Replacements in an antibody Fv modelled against a Neptunomonas DUF3081 family protein

The target was a DUF3081 family protein from Neptunomonas, possibly a single domain of it.

Target sequence: MDHKLDIQTALQAFFKITQHGEKIGDDYVLDGIRANSSIDGYTVTLKDNNVEVSIFFHNKYSVETSSRGHFNQFLDTLSLINKKDYE

Starting Fv, numbered sequentially along each chain: VH: EVQLVQSGAEVKKPGESLKISCKGSGYTFTDYAIGWVRQMPGKGLEWMGVIIPRFDYIRYSPSFQGQVTISADKSISTAYLQWSSLKASDTAMYYCARGNLFEPLENLFGKLEVWGKGTTVTVSS VL: QSVLTQPPSASGTPGQRVTISCSGSSSDDIGDFVYWYQQLPGTAPKLFIYRNNERPSGVPDRFSGSKSGTSASLAISGLRSEDEADYYCAAYDSSLNAAVFGTGTKVTVL

A model of the two together, with the target as the first chain:
Amino acid sequence: MDHKLDIQTALQAFFKITQHGEKIGDDYVLDGIRANSSIDGYTVTLKDNNVEVSIFFHNKYSVETSSRGHFNQFLDTLSLINKKDYE
Amino acid sequence: EVQLVQSGAEVKKPGESLKISCKGSGYTFTDYAIGWVRQMPGKGLEWMGVIIPRFDYIRYSPSFQGQVTISADKSISTAYLQWSSLKASDTAMYYCARGNLFEPLENLFGKLEVWGKGTTVTVSS
Amino acid sequence: QSVLTQPPSASGTPGQRVTISCSGSSSDDIGDFVYWYQQLPGTAPKLFIYRNNERPSGVPDRFSGSKSGTSASLAISGLRSEDEADYYCAAYDSSLNAAVFGTGTKVTVL
């Protein structure tokens, strides 16, 4: 079974990371998550040390992860980012 | 085909309320942002603000904060711009434009790929 | 507040190269990317350049953009009569958390 991603949660986290995160080169970094988008604007990437998620046009996605446990932690981090109030 | 269909021209008097609309068609409305841009007669473009319907997120330019209300109804793929009390200085063309949600915030606000044809608002006594 | 300053006008004859500048003030915190819009008389603006130098599909390659520091430039090579329009730069201003349009440049083809 492929790892399931809630695209709504992931895109909301991408938005918050690009709003509140530190820009480092072409990346935005917030709370251990690194966010990037492709030059053409059709691919969003979110990653940490263990997990990389890519979201594509038409609500398609891919997940690269070292383990299910690391992926679950990654999802928990995205959910916390979405809940946290950044000044 | 992707379109933003704006409501028709308005002729109003100072003090009247107004709500103009921007209907998205040919795409999934909640996958994009809608920005609003004012152009006063003979003047340049002014960014008014943006709504991201998927997140119920609204951001105004400081010049327009408290002057207008931006909203959306996702069920009919429509964004709105409204005034509670029009002034003569609100006479302008108002455009809606679509931004790609897969952009970083910096690009989202400034990269407006699809534009409506505009709604002319005339406010005179 | 932030202003992206453009020359009010620019002109050329058919075939010439026309360049339009777009400058932030030293106090502006303009983001890394500048966008350019063409507005033909009586029509809505159209995106011509994004991310400083990228062209959307359908925009002729004689339009090019560049950015250096707080200054950006749109160049039109091989100027044609249909290029007569108003041109606006735009950028994100982090101090406002908002987009800002430039003051606009009317390009006239002589």
């Amino acid at each position: 079974m492929d790892h399931k991603l809630d695209i709504q949660t992931a895109l909301q986290a991408f938005f918050k990371i690009t709003q509140h995160g530190e820009k480092i080169g072409d990346d935005y970094v917030l709370d251990g998550i690194r966010a990037n988008s492709s030059i053409d604007g059709y691919t969003v990437t979110l990653k940490d040390n263990n997990v990389e998620v890519s979201i594509f046009f038409h609500n398609k996605y891919s997940v690269e992860t070292s383990s299910r446990g690391h992926f679950n932690q990654f999802l928990d981090t995205l959910s916390l980012i979405n809940k946290k109030d950044y000044e | 085909e992707v379109q933003l269909v704006q409501s028709g021209a308005e002729v109003k008097k100072p003090g009247e309320s107004l709500k103009i609309s921007c209907k998205g068609s040919g795409y999934t409305f909640t996958d994009y942002a809608i920005g609003w841009v004012r152009q006063m007669p003979g003047k340049g473009l002014e960014w008014m603000g943006v709504i991201i319907p998927r997140f119920d997120y609204i951001r105004y330019s400081p010049s327009f904060q408290g002057q207008v209300t931006i909203s959306a109804d996702k069920s009919i793929s429509t964004a709105y711009l409204q005034w509670s009390s029009l002034k003569a200085s609100d006479t302008a063309m108002y455009y809606c434009a679509r931004g790609n949600l897969f952009e970083p915030l910096e690009n989202l606000f400034g990269k407006l790929e699809v534009w409506g044809k505009g709604t002319t608002v005339t406010v005179s006594s | 507040q932030s202003v992206l300053t453009q020359p009010p006008s620019a002109s050329g004859t058919p075939g010439q190269r026309v360049t339009i500048s777009c400058s932030g003030s030293s106090s502006d915190d303009i983001g890394d990317f500048v966008y350019w819009y063409q507005q033909l008389p009586g029509t809505a603006p159209k995106l011509f350049i994004y991310r400083n130098n990228e062209r959307p599909s359908g925009v002729p390659d004689r339009f090019s953009g560049s950015k250096s520091g707080t200054s950006a430039s749109l160049a039109i090579s091989g100027l044609r009569s249909e290029d007569e329009a108003d041109y606006y730069c735009a950028a994100y201003d982090s101090s406002l958390n908002a987009a800002v349009f430039g003051t606009g440049t009317k390009v006239t083809v002589l």

All structures, and all judgements of whether a replacement strengthened, weakened or preserved binding, were computed rather than measured.

1. Carrying heavy-chain F102L, the binder was predicted to interact with the target more weakly than the starting design, which remained the incumbent. In CDR-H3, F102 had rested against target L11, Y42, V44, I55, F56 and F57, a largely hydrophobic cluster drawn from helix, loop and strands. Leucine kept the nonpolar character but gave up the broad, flat ring, and may have filled this site less well. The mutant could not be placed on the target with confidence, so its own contacts were unknown.

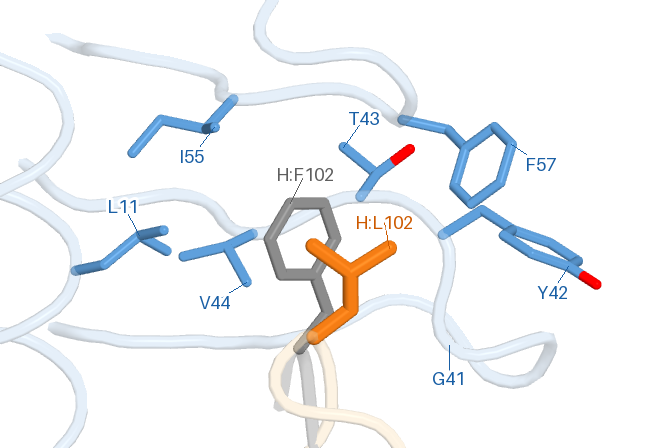
Heavy-chain F102L laid onto the earlier pose near target L11, Y42, V44, I55 and F57, with the old side chain gray, the new one orange and target residues blue. These views use one predicted model apiece and draw its polar contacts as dashes; some don't hold up in repeat predictions, and the text doesn't count them.

2. Under heavy-chain D31Y, predicted affinity went up, and the mutant became the incumbent. The aspartate, in CDR-H1, had made no lasting contact with the target, whereas the tyrosine formed hydrogen bonds with both the backbone and the side chain of target N59. Its greater reach probably allowed an idle position to engage this loop. Elsewhere, heavy-chain P104 came to touch target F14, and light-chain R51 lost a hydrogen bond to the backbone of target S38.

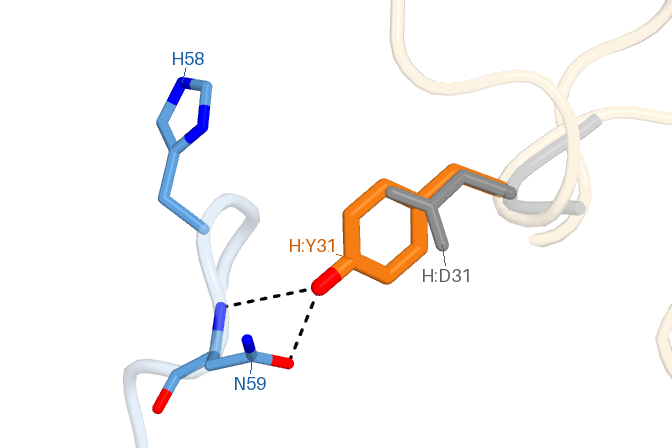
Heavy-chain D31Y beside target H58 and N59.

3. Relative to the incumbent, heavy-chain R54L was predicted to bind far better, and it was carried forward with Y31. The CDR-H2 arginine had lain against target Q8 and hydrogen-bonded to it. Leucine still touched Q8, bonded to it through its own backbone, and also reached target L11. Heavy-chain Y31 and L101 gained contact with L11 too, although F55 lost it, and heavy-chain F109 met target F15. A compact nonpolar side chain apparently suited this hydrophobic helix face better than a long, charged one that is costly to remove from water.

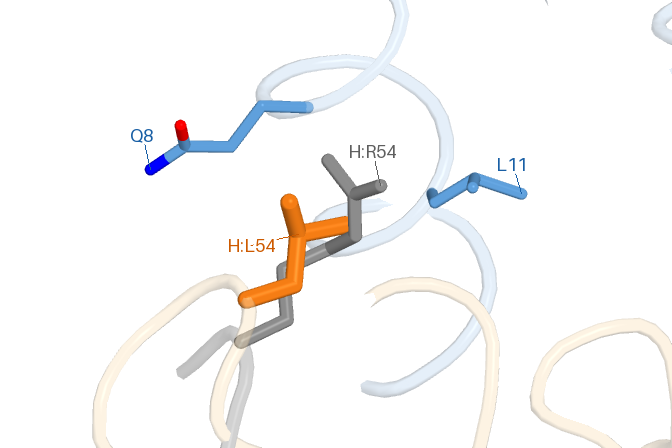
Heavy-chain R54L with target Q8 and L11.

4. Heavy-chain Y57F seemed, in the model, to diminish affinity sharply, and it was discarded. Both rings leaned on target F15 from CDR-H2, and the deleted hydroxyl had shown no hydrogen bond to the target. The changes lay elsewhere: heavy-chain L54 lost its backbone bond to target Q8 and its contact with L11, which heavy-chain F55 regained, while heavy-chain Y32 parted from target F57. The hydroxyl may have helped to position the loop, but the contacts at position 57 did not explain so large a loss.

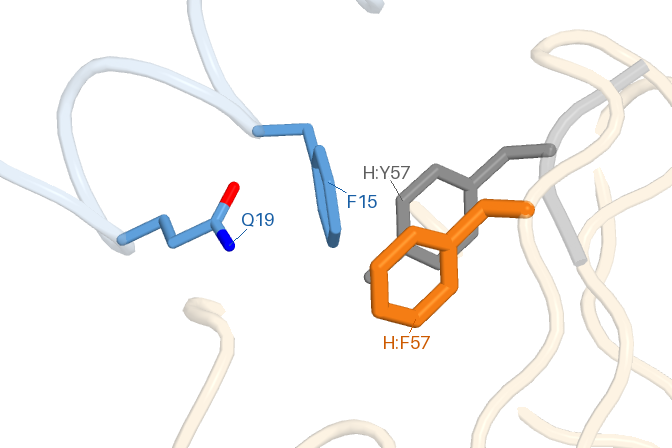
Heavy-chain Y57F near target F15 and Q19.

5. Carrying heavy-chain F102N, the binder formed a far weaker predicted interaction than the incumbent, which was retained. The phenylalanine had occupied its hydrophobic cluster, by now extended to target T43, but the mutant yielded no reliable model of the complex. A small polar amide would be expected to leave much of that site empty and to shed water without finding good hydrogen-bond partners.

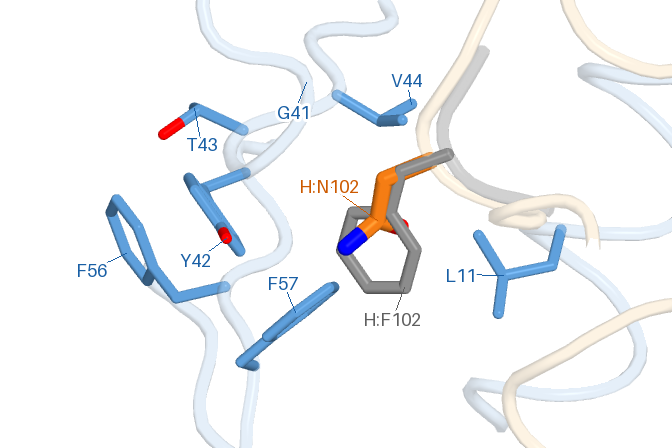
Heavy-chain F102N laid onto the earlier pose, among target L11, Y42, T43, V44, F56 and F57.

6. Under heavy-chain L105H and E113D together, computed affinity rose, and both CDR-H3 replacements joined Y31 and L54 in the incumbent. Histidine did what leucine had done, lying along target F15, T18 and Q19 and bonding to T18 through its backbone. Neither acidic residue at position 113 engaged the target consistently. An imidazole ring could suit a partly aromatic, partly polar surface, but the unchanged contacts did not account for the gain, and neither replacement could be credited alone.

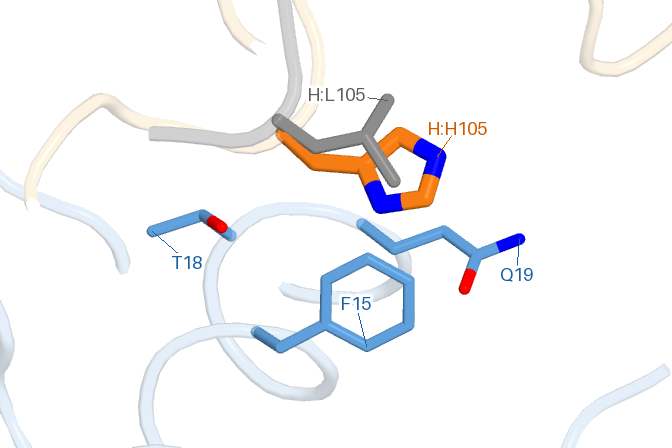
Heavy-chain L105H against target F15, T18 and Q19.

7. Relative to the incumbent, the mutant with heavy-chain F102T and L108W was expected to bind far worse, and it was set aside. In the incumbent, F102 filled its cluster and made a backbone hydrogen bond to target S37, while L108, also in CDR-H3, touched target F15. No dependable pose emerged for the mutant. Threonine may have left a cavity and tryptophan may have crowded the helix, but their effects could not be separated.

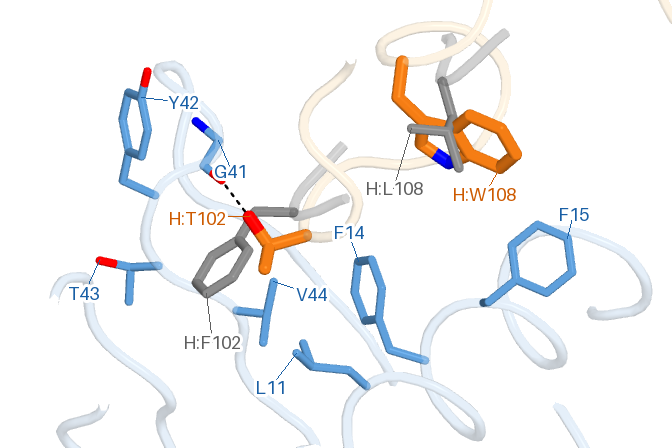
Heavy-chain F102T and L108W with target L11, F14, F15, Y42, T43 and V44.

8. Heavy-chain L101Y appeared to reduce predicted affinity greatly, and leucine was kept. This CDR-H3 residue had been in contact with target L11, which heavy-chain Y31, L54 and F102 also approached. The mutant's position on the target was too uncertain for contacts to be assigned. A larger, rigid ring with a polar tip was plausibly hard to accommodate in so closely surrounded a space.

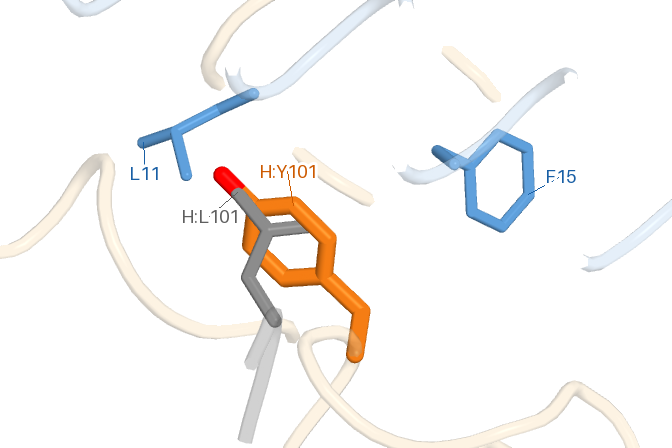
Heavy-chain L101Y near target L11 and F15.

9. Carrying heavy-chain Y31D and H105L, both returns to starting residues, the binder had a weaker modelled interaction than the incumbent and did not displace it. Y31 had spanned target I7, L11 and F57 while hydrogen-bonding to N59. Aspartate kept only F57 of these and bonded to the backbone of target H58. Heavy-chain T28 also gained a bond to H58, and heavy-chain F102 lost touch with target Y42. Leucine at 105 reproduced the histidine's contacts. The visible losses thus pointed to position 31, in agreement with mutant 2, although a contribution from position 105 could not be excluded.

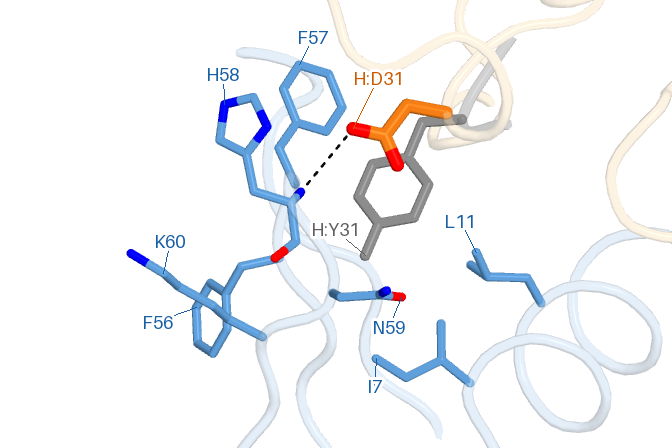
Heavy-chain Y31D with target I7, L11, F57, H58 and N59.

10. Under heavy-chain Y31G and F102A, predicted affinity fell steeply, and the incumbent stood. Both aromatic rings had touched target L11 and F57, with the tyrosine also bonding to target N59 and the phenylalanine extending to the neighbouring strands. Glycine and alanine offered almost no surface in their place, which probably explained why no convincing complex was obtained. The share due to each replacement was unknown.

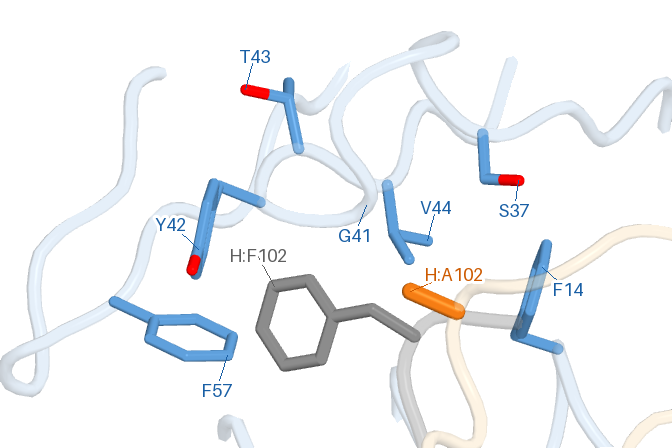
Heavy-chain F102A laid onto the earlier pose, near target S37, Y42, T43, V44 and F57.

11. Relative to the incumbent, heavy-chain Y32W with F102I was predicted to bind much worse, and neither was adopted. Y32, in CDR-H1, and F102 had both rested on target F57, but the mutant's binding mode could not be established. Both new side chains were hydrophobic, so shape was the likelier difficulty. Tryptophan is bulkier than tyrosine, and the branched isoleucine cannot mimic a flat ring; either or both could have been responsible.

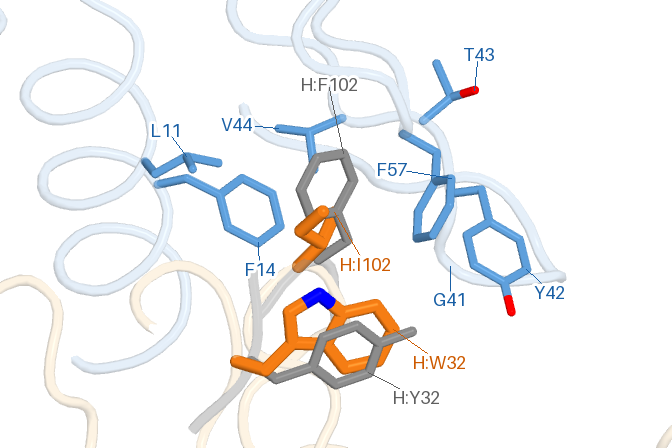
Heavy-chain F102I and Y32W with target L11, Y42, V44 and F57.

12. Heavy-chain L54G and Y57P seemed, by computation, to diminish affinity severely, and the pair was rejected. L54 had touched target Q8 and L11, and Y57 had touched target F15, yet neither new residue maintained any contact. Heavy-chain Y31 also lost target F57, and heavy-chain L101 lost target L11. Besides removing packing surface, a flexible glycine and a constrained proline may have reshaped CDR-H2, though the two were not tested separately.

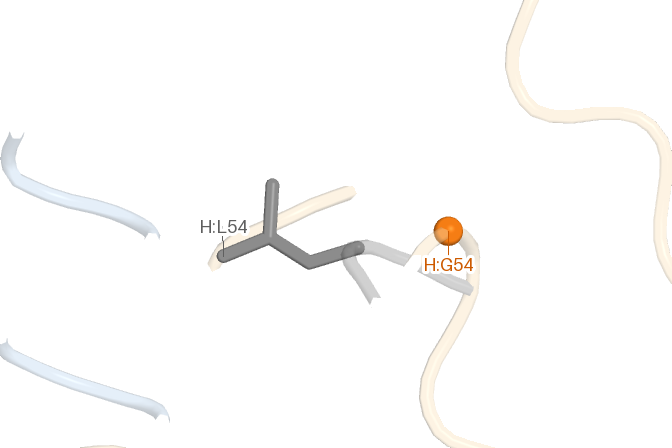
Heavy-chain L54G, with the old binder laid onto the new pose and no target residue close enough to be drawn.

13. Carrying heavy-chain L101N, the binder was computed to interact more weakly than the incumbent, which again was kept. Leucine's contact with target L11 gave way to a mere graze of target F14 by the asparagine. The amide is close to leucine in size, but polar and poorly matched to an aliphatic partner. Together with the larger loss predicted for tyrosine, this suggested a preference for a medium-sized nonpolar side chain.

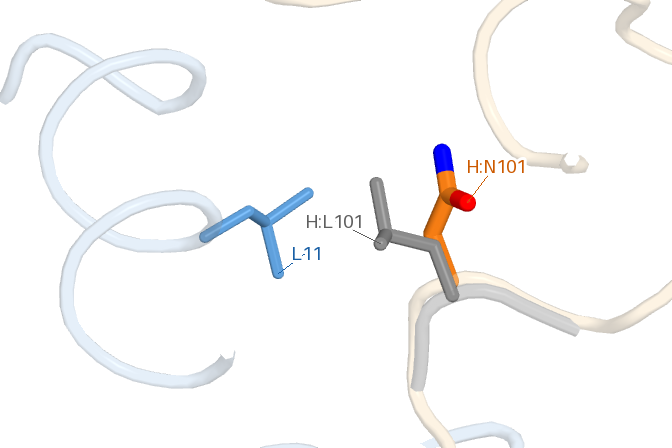
Heavy-chain L101N beside target L11.

14. Under heavy-chain F102L, now made in an incumbent containing Y31, L54, H105 and D113, predicted affinity went down, and phenylalanine was retained. This time the complex could be interpreted. Leucine preserved the contacts with target L11, Y42, V44 and F57 and the backbone bond to S37, but missed T43, I55 and F56. Heavy-chain Y31 also lost target I7 and L11. New contacts of heavy-chain P104 with target S37 and light-chain R51 with target I39 evidently did not compensate. As proposed for mutant 1, leucine seemed to fill only part of the site.

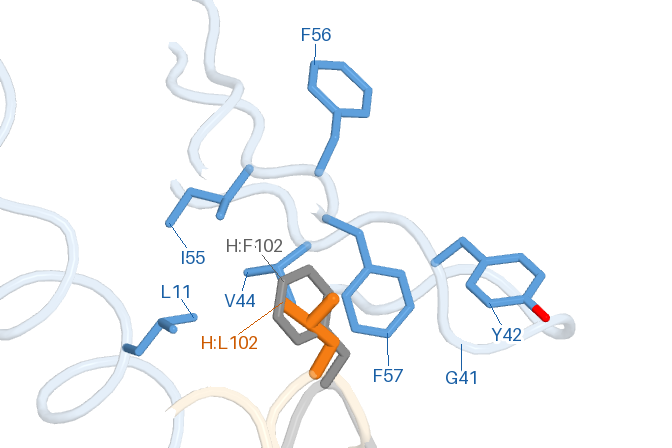
Heavy-chain F102L among target L11, Y42, V44, I55, F56 and F57.

15. Relative to the incumbent, heavy-chain L54R with F102R was expected to bind far worse, and it was not taken forward. Both original side chains had pressed on target L11, one beside target Q8 and the other within the hydrophobic cluster. No trustworthy arrangement was found for the mutant. Placing positive charges against these nonpolar surfaces was probably costly. Arginine at 54 had already compared poorly with leucine in the third comparison, so the loss could not be assigned to F102R alone.

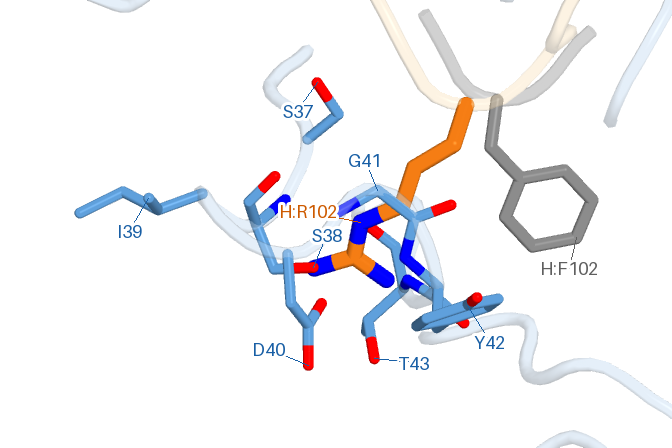
Heavy-chain F102R laid onto the earlier pose, near target S37, D40, G41, Y42 and T43.

The best design overall was mutant 6, which carried heavy-chain D31Y, R54L, L105H and E113D with an unchanged light chain. Its interface was modelled with confidence, and it was predicted to bind far better than the starting Fv.

Final sequence: VH: EVQLVQSGAEVKKPGESLKISCKGSGYTFTYYAIGWVRQMPGKGLEWMGVIIPLFDYIRYSPSFQGQVTISADKSISTAYLQWSSLKASDTAMYYCARGNLFEPHENLFGKLDVWGKGTTVTVSS VL: QSVLTQPPSASGTPGQRVTISCSGSSSDDIGDFVYWYQQLPGTAPKLFIYRNNERPSGVPDRFSGSKSGTSASLAISGLRSEDEADYYCAAYDSSLNAAVFGTGTKVTVL

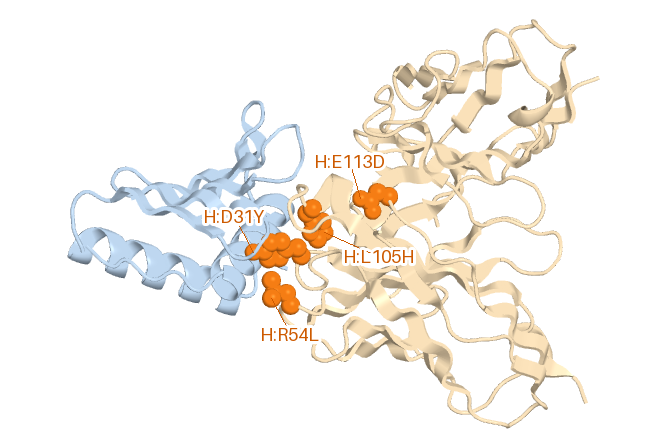
The whole final complex, with the target pale blue, the binder pale orange and the side chains that differ from the start shown as orange spheres.

The predictions favored a heavy chain that covered the hydrophobic surface around target L11, F15 and F57 with closely fitting side chains. They favored phenylalanine at heavy-chain 102 for the cluster around target V44, tyrosine at 31 to combine packing with hydrogen bonds to target N59, and leucines at 54 and 101 against target L11. Beside target F15, heavy-chain 57 was best left as tyrosine, hydroxyl included, while H105 and D113 were supported only as a pair. The bonds from heavy-chain E106 to target K23 and Y28, and from heavy-chain N100 to the backbone of target G41, persisted but were never tested. The predictions disfavored giving up the ring at 102, putting charge at 54, and making 101 polar or bulky. Tryptophan at 32 or 108 and glycine or proline in CDR-H2 also fared badly, though only in combination with other replacements.